Client: The target is a DNA-deoxyinosine glycosylase from Bacillota, with the sequence: MNARHIKHPFPPVVDENCTILILGSVPSIKSVEQNFYYGHPQNRFWKVLSALYGEDFVSKDKEEKRKLLLAHHVALYDSVEECDILGSSDAHISNVIPADIEGIIKGTKISKIFCNGATSLKYFEKYHKNLTATLLPSTSPANASWTLDKLIESWKIILK

The starting nanobody is: EVQLVESGGGLVQPGGSLRLSCAASGRTSSIIWSGWFRQAPGKGRELVASIVALNDVTYYPDSVEGRFTISRDNAKRMVYLQMNSLRAEDTAVYYCAALVLLSEDTAKKYWGQGTQVTVSS

Co-folded model of the target and the binder:
């Protein structure tokens, strides 16, 4: 197993008009390589958003994805700012420094926070006891029992 | 390619109802999302209803929720917008839109030409 240290390499997607925040746990290796969120080609995140918002997120580059997210008032970040990872899975993280979620939401209209997967929620709840988030089924390919249609049905709550 | 043609617009009194229709032709089996937008004079185009093709998940903004209903008839390749309890502020050109899957990784949004709805006494 390969160990690596991660400090979150790119900023939140956020502006003052955002109404929701969606949190992953840590950026994947592919996301770090691409310098943007949910870079793994088998992660269903962009397909889920495309189907819910009627926008072609999947084919867009990172700047276009950012613009589309903000046009729909959707903020993105991860629950973990810095950590050590053993292997490629978020099941083996240690030495966690949490993301400054309170700082991200300050000055915005964010009223709902969603966690993409259980690890995201775990670290959110550990470090942000005065905030509440809703768990969503992970869009990761590791969550194979959750087909695209099941994900869309569960994720529809982000629209309101 | 997908072509969309709206119909059913017209003049209606406040409190009245209209049903808009959107006829789709071409590669309609590749539609993954359908929506109705409206544009009042001097305003931007705003979404008023959407439906996800995979599982019929719908969305409505607060301004029309409870009054507008989107539905599909796949056999007829039609998408409908039932508009009830119409108000003067609903006056706009209404556009049908569809997001069409062109390849595994690429989609495109197609638009109809619009149909005028006027709510006036």
């Amino acid at each position: 197993m390969n160990a690596r240290h991660i400090k979150h390499p790119f900023p939140p997607v956020v502006d003052e008009n955002c109404t929701i925040l969606i949190l992953g746990s840590v950026p994947s290796i592919k996301s770090v390589e691409q310098n943007f969120y949910y870079g793994h080609p088998q992660n269903r995140f962009w397909k889920v958003l495309s189907a819910l918002y009627g926008e072609d997120f999947v084919s867009k580059d990172k700047e276009e994805k950012r613009k589309l997210l903000l046009a729909h008032h959707v903020a993105l970040y991860d629950s973990v700012e810095e950590c050590d990872i053993l292997g490629s899975s978020d099941a083996h993280i240690s030495n966690v420094i949490p993301a400054d979620i309170e700082g991200i939401i300050k000055g915005t209209k964010i009223s709902k926070i969603f966690c993409n997967g259980a690890t995201s929620l775990k670290y959110f709840e550990k470090y942000h006891k005065n905030l509440t988030a809703t768990l969503l089924p992970s869009t990761s390919p590791a969550n194979a029992s959750w087909t695209l249609d099941k994900l869309i049905e569960s994720w529809k709550i982000i629209l309101k | 390619e997908v072509q969309l043609v709206e119909s059913g617009g017209g003049l209606v009194q406040p409190g009245g109802s209209l049903r808009l229709s959107c006829a789709a032709s071409g590669r309609t089996s590749s539609i993954i999302w359908s929506g109705w937008f409206r544009q009042a004079p001097g305003k931007g185009r705003e979404l008023v209803a959407s439906i996800v093709a995979l599982n019929d998940v719908t969305y409505y903004p607060d301004s029309v929720e409870g009054r507008f209903t989107i539905s599909r008839d796949n056999a007829k390749r039609m998408v409908y917008l039932q508009m009830n309890s119409l108000r003067a502020e609903d006056t706009a050109v209404y556009y049908c839109a569809a997001l069409v899957l062109l390849s595994e990784d690429t989609a495109k949004k197609y638009w109809g030409q619009g149909t005028q709805v006027t709510v006036s006494s």

Consultant: All the structures and binding effects we discuss are computed, not measured.

Client: Numbering sequentially along each chain, what about isoleucine in place of the binder's Trp33? This CDR1 residue rests against the target's Tyr53 and Gly54.

Consultant: The predicted effect is strongly negative, and the variant has no reliable docked position. A broad, flat ring can lie over the backbone exposed at a glycine, and isoleucine probably cannot cover that surface.

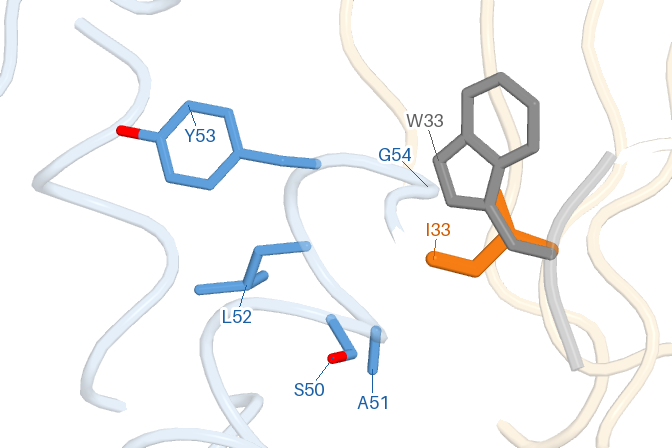
Isoleucine in place of Trp33, overlaid on the parent's pose near target Leu52, Tyr53 and Gly54, with the old side chain gray, the new one orange and the target blue. Here and below, any dashes link polar atoms that lie close in one sampled model; the description keeps to bonds found in a majority of the models.

Client: And isoleucine in place of Leu54 with tyrosine in place of Ala107? Leu54, in CDR2, touches target Asp149. Ala107, in CDR3, touches target Asp56 and makes a backbone hydrogen bond to it.

Consultant: The predicted effect is positive, so this becomes the parent sequence, the best so far and the base for further swaps. Ile54 still meets Asp149, while Tyr107 loses the hydrogen bond but spans Asp56 and Val58. The binder's Val52 also trades target Leu52 for Ile152. The ring's wider coverage may help, but the swaps share the credit.

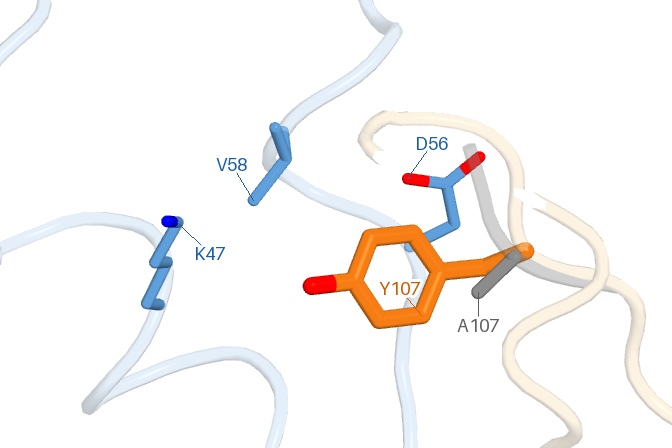
Tyrosine in place of Ala107, with target Lys47, Asp56 and Val58.

Client: What does proline in place of Leu99 do? That CDR3 leucine lies against the target's Ser50, Gly54 and Glu55.

Consultant: It has a large negative predicted effect, leaving no dependable model of the complex. Proline has less reach and restricts the backbone, so it may both remove packing and distort the base of the loop.

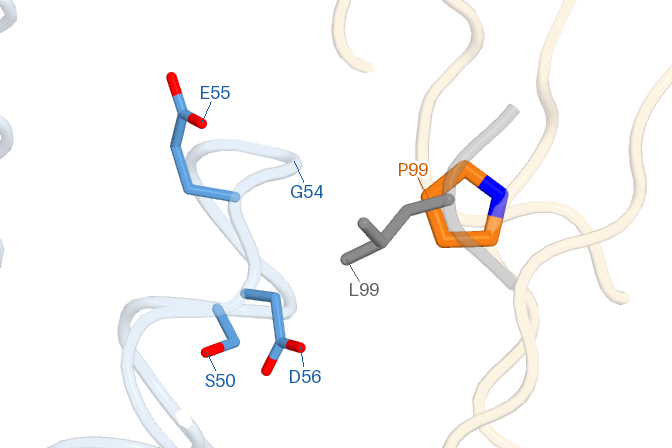
Proline in place of Leu99, overlaid on the parent's pose by target Ser50, Gly54 and Glu55.

Client: Suppose we put asparagine in place of Trp33 and methionine in place of Leu101. Trp33 covers target Tyr53 and Gly54, while Leu101 has no consistent contact.

Consultant: For that pair, the predicted effect is strongly negative. Asn33 hydrogen-bonds to the backbone of target Ala51 and touches Gly54, but no longer Tyr53. Met101 finds no steady partner, and CDR2's contacts rearrange. Losing the ring is the likelier cause, though this variant does not separate the swaps.

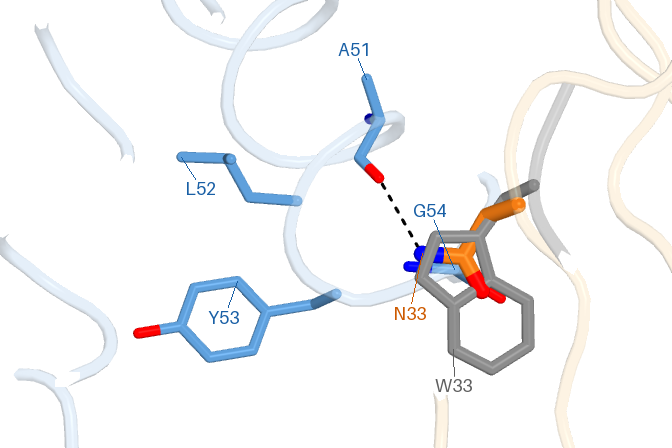
Asparagine in place of Trp33, with target Ala51, Tyr53 and Gly54.

Client: How about arginine in place of Asn55, the CDR2 residue that hydrogen-bonds to the backbone of target Asp149?

Consultant: This swap's predicted effect is positive, and it joins the parent sequence. Arg55 lies along target Glu153 and forms a salt bridge with it. Among other shifts, the binder's Ile32 picks up target Ala51, and Ile54 picks up Ile152. A long, positively charged side chain seems well matched to this acidic stretch of helix.

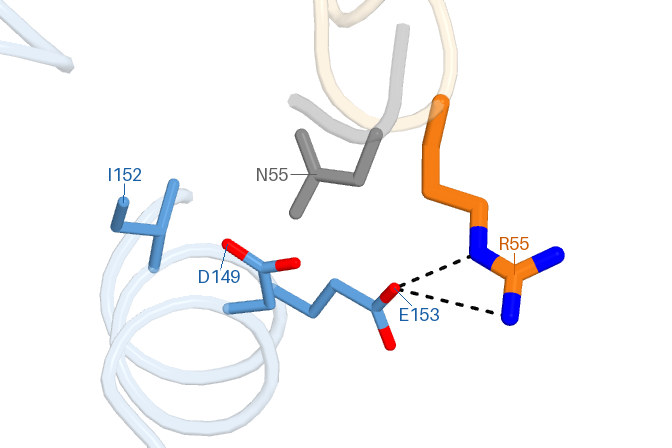
Arginine in place of Asn55, with target Asp149, Ile152 and Glu153.

Client: What of phenylalanine in place of Leu99 with isoleucine in place of Tyr107? Leu99 meets target Ser50, Gly54 and Glu55, and Tyr107 now meets Ser50, Asp56 and Val58.

Consultant: Together their predicted effect is heavily negative, and the binder's placement becomes uncertain. Phenylalanine may crowd the space leucine fills, or isoleucine may fit poorly where the ring lies. Either swap could be responsible.

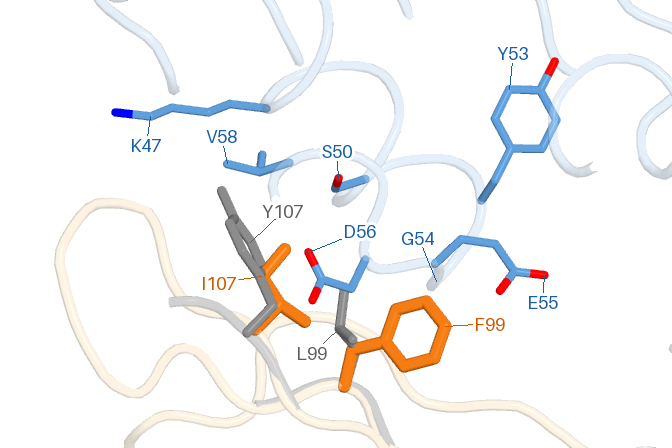
Phenylalanine in place of Leu99 and isoleucine in place of Tyr107, overlaid on the parent's pose near target Ser50, Gly54, Glu55, Asp56 and Val58.

Client: And isoleucine in place of Val57, which sits in CDR2 against target Lys156?

Consultant: Here the predicted effect is positive, and the parent sequence takes on Ile57. Its partner is still Lys156, so no new contact explains the gain. The extra carbon may simply fit more snugly along the nonpolar stem of the lysine.

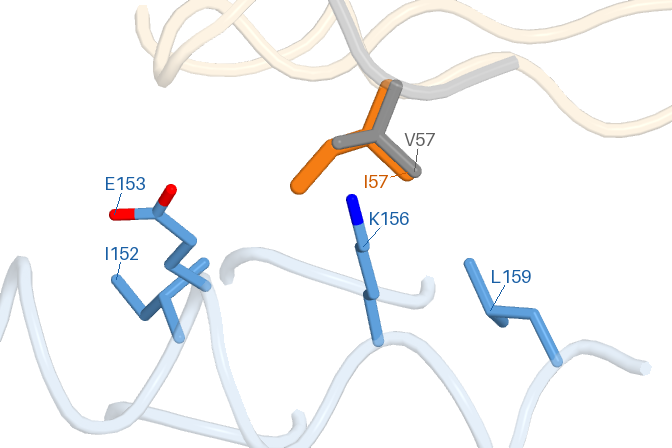
Isoleucine in place of Val57, with target Lys156 and its neighbors Ile152, Glu153 and Leu159.

Client: What happens with leucine in place of Glu104? This CDR3 residue only grazes target Lys47.

Consultant: The predicted effect is neutral, and the parent sequence keeps Glu104. Leucine makes no lasting contact, so there seems to be little to lose or gain here.

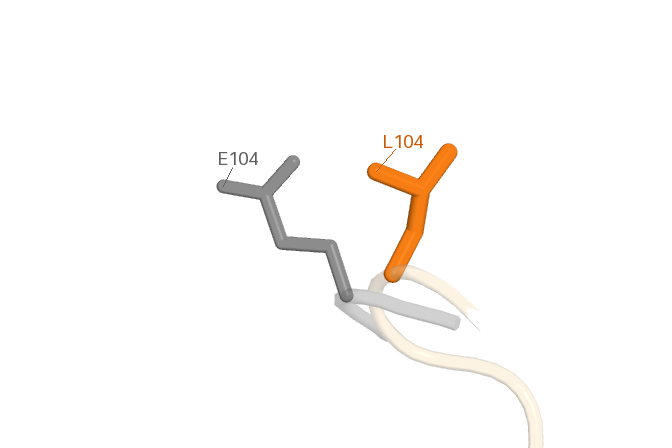
Leucine in place of Glu104, with no target residue near enough to draw.

Client: Next door, Asp105 forms a salt bridge with target Lys47. What about tryptophan in place of Asp105?

Consultant: That makes no real difference to the prediction, so Asp105 stays. The salt bridge goes, and the tryptophan just brushes target Val58. The charge pair may be worth little, as is common where water competes for both partners.

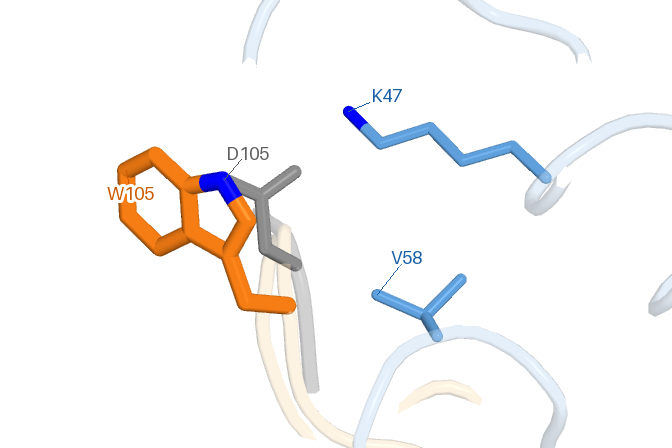
Tryptophan in place of Asp105, with target Lys47 and Val58.

Client: How does tryptophan in place of Tyr59 fare? The CDR2 tyrosine leans on target Leu159.

Consultant: Its predicted effect is negligible, and Tyr59 remains. Trp59 keeps the packing and adds a hydrogen bond to the backbone of Leu159. Either ring appears to serve, and an extra hydrogen bond need not mean a better design.

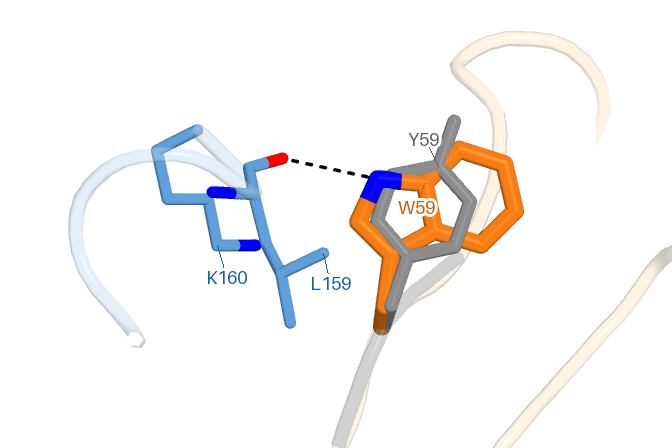
Tryptophan in place of Tyr59, with target Leu159 and Lys160.

Client: Consider arginine in place of Tyr107, whose ring covers target Ser50, Asp56 and Val58.

Consultant: The predicted effect is sharply negative, with no trustworthy bound arrangement. Although Asp56 offers an opposite charge, target Lys47 is also close. A flexible, charged chain may be repelled there while giving up the ring's packing.

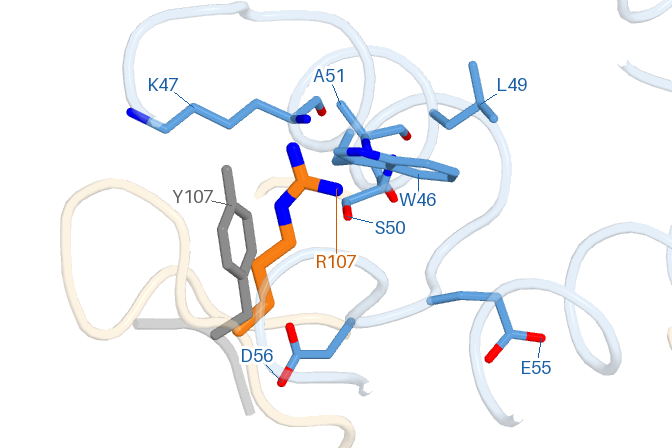
Arginine in place of Tyr107, overlaid on the parent's pose near target Lys47, Ser50, Glu55 and Asp56.

Client: What about asparagine in place of Trp33 with valine in place of Ala53? Besides covering target Tyr53 and Gly54, Trp33 now hydrogen-bonds to the backbone of Leu52. The binder's Ala53 has no regular partner.

Consultant: The pair has a strongly negative predicted effect. Asn33 bonds to the backbone of target Ala51 and touches Gly54, while Val53 makes no stable contact. New contacts elsewhere, such as Tyr107 with target Lys47, do not compensate. Every variant lacking Trp33 suffers, which points to the ring as the main loss.

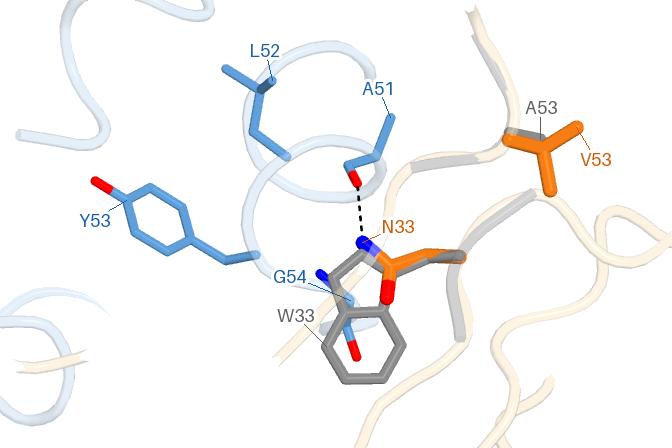
Asparagine in place of Trp33 and valine in place of Ala53, with target Ala51, Leu52, Tyr53 and Gly54.

Client: And glycine in place of Ser30, a CDR1 residue without a steady hold on the target?

Consultant: The predicted effect is essentially nil, so the parent sequence is unchanged. Glycine does not engage the target either, and the loop apparently tolerates the added flexibility.

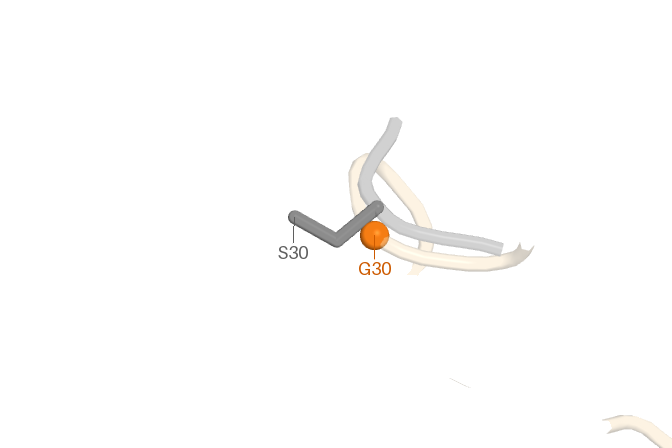
Glycine in place of Ser30, with no target residue close enough to show.

Client: What if we put asparagine in place of Arg55, which packs and pairs its charge with target Glu153?

Consultant: The predicted effect is negative, and Arg55 stays. Asparagine hydrogen-bonds to Glu153, but the salt bridge and packing disappear, as does Tyr59's contact with target Leu159. This agrees with the earlier swap in the other direction, suggesting that length and charge both matter.

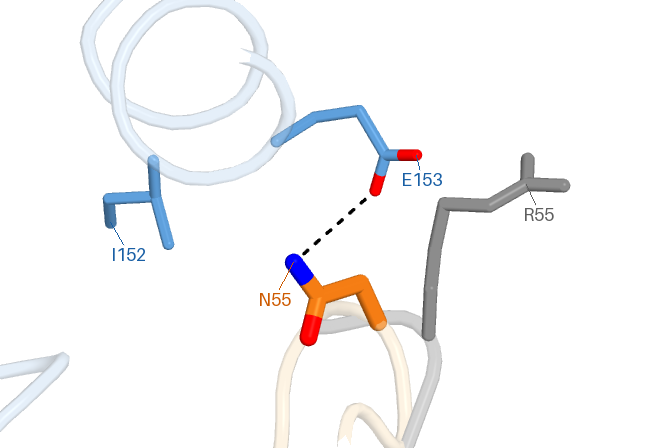
Asparagine in place of Arg55, with target Ile152 and Glu153.

Client: How about arginine in place of Ile32 with leucine in place of Tyr107? Ile32 touches target Ala51, and Tyr107 lies over Ser50, Asp56 and Val58.

Consultant: A large negative effect is predicted, and no convincing docked structure emerges. Arginine may be too big and polar beside Ala51, and leucine may be a poor substitute for the ring. The two cannot be told apart here.

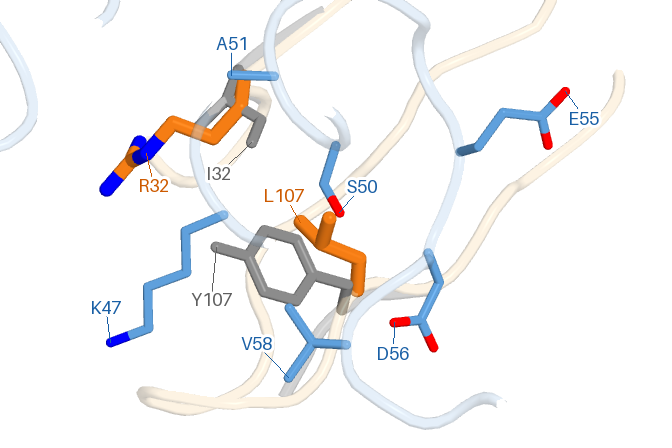
Arginine in place of Ile32 and leucine in place of Tyr107, overlaid on the parent's pose near target Ser50, Ala51, Asp56 and Val58.

Client: Which design comes out best overall?

Consultant: The one carrying Ile54, Arg55, Ile57 and Tyr107. It is predicted to be far better than the start, with a confidently modelled interface. Its sequence is: EVQLVESGGGLVQPGGSLRLSCAASGRTSSIIWSGWFRQAPGKGRELVASIVAIRDITYYPDSVEGRFTISRDNAKRMVYLQMNSLRAEDTAVYYCAALVLLSEDTYKKYWGQGTQVTVSS

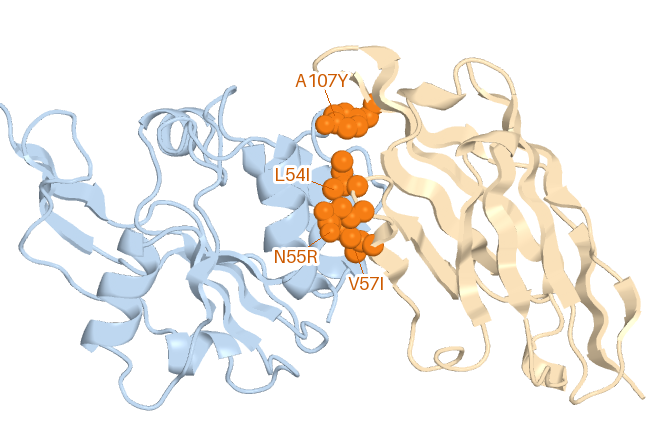
The whole final complex, with the target pale blue, the binder pale orange and the side chains that differ from the start as orange spheres.

Client: So what does this target want from a binder?

Consultant: The predictions favor close packing around the target's stretch from Ser50 to Val58: tryptophan at binder position 33 over Tyr53 and Gly54, leucine at 99 beside it, and tyrosine at 107 across Asp56 and Val58. Ile32, Val52 and Lys109 also contact this stretch, but are not varied on their own.

Along the target's helix from Asp149 to Leu159, they favor arginine at 55 facing Glu153, isoleucine at 57 against Lys156, and either tyrosine or tryptophan at 59. Isoleucine fits at 54, though its separate contribution is unknown.

They argue against isoleucine or asparagine at 33, proline at 99 and arginine at 107. Isoleucine and leucine at 107, phenylalanine at 99 and arginine at 32 are suspect, but appear only in paired swaps. Positions 30, 104 and 105 accept the swaps tried without any predicted gain.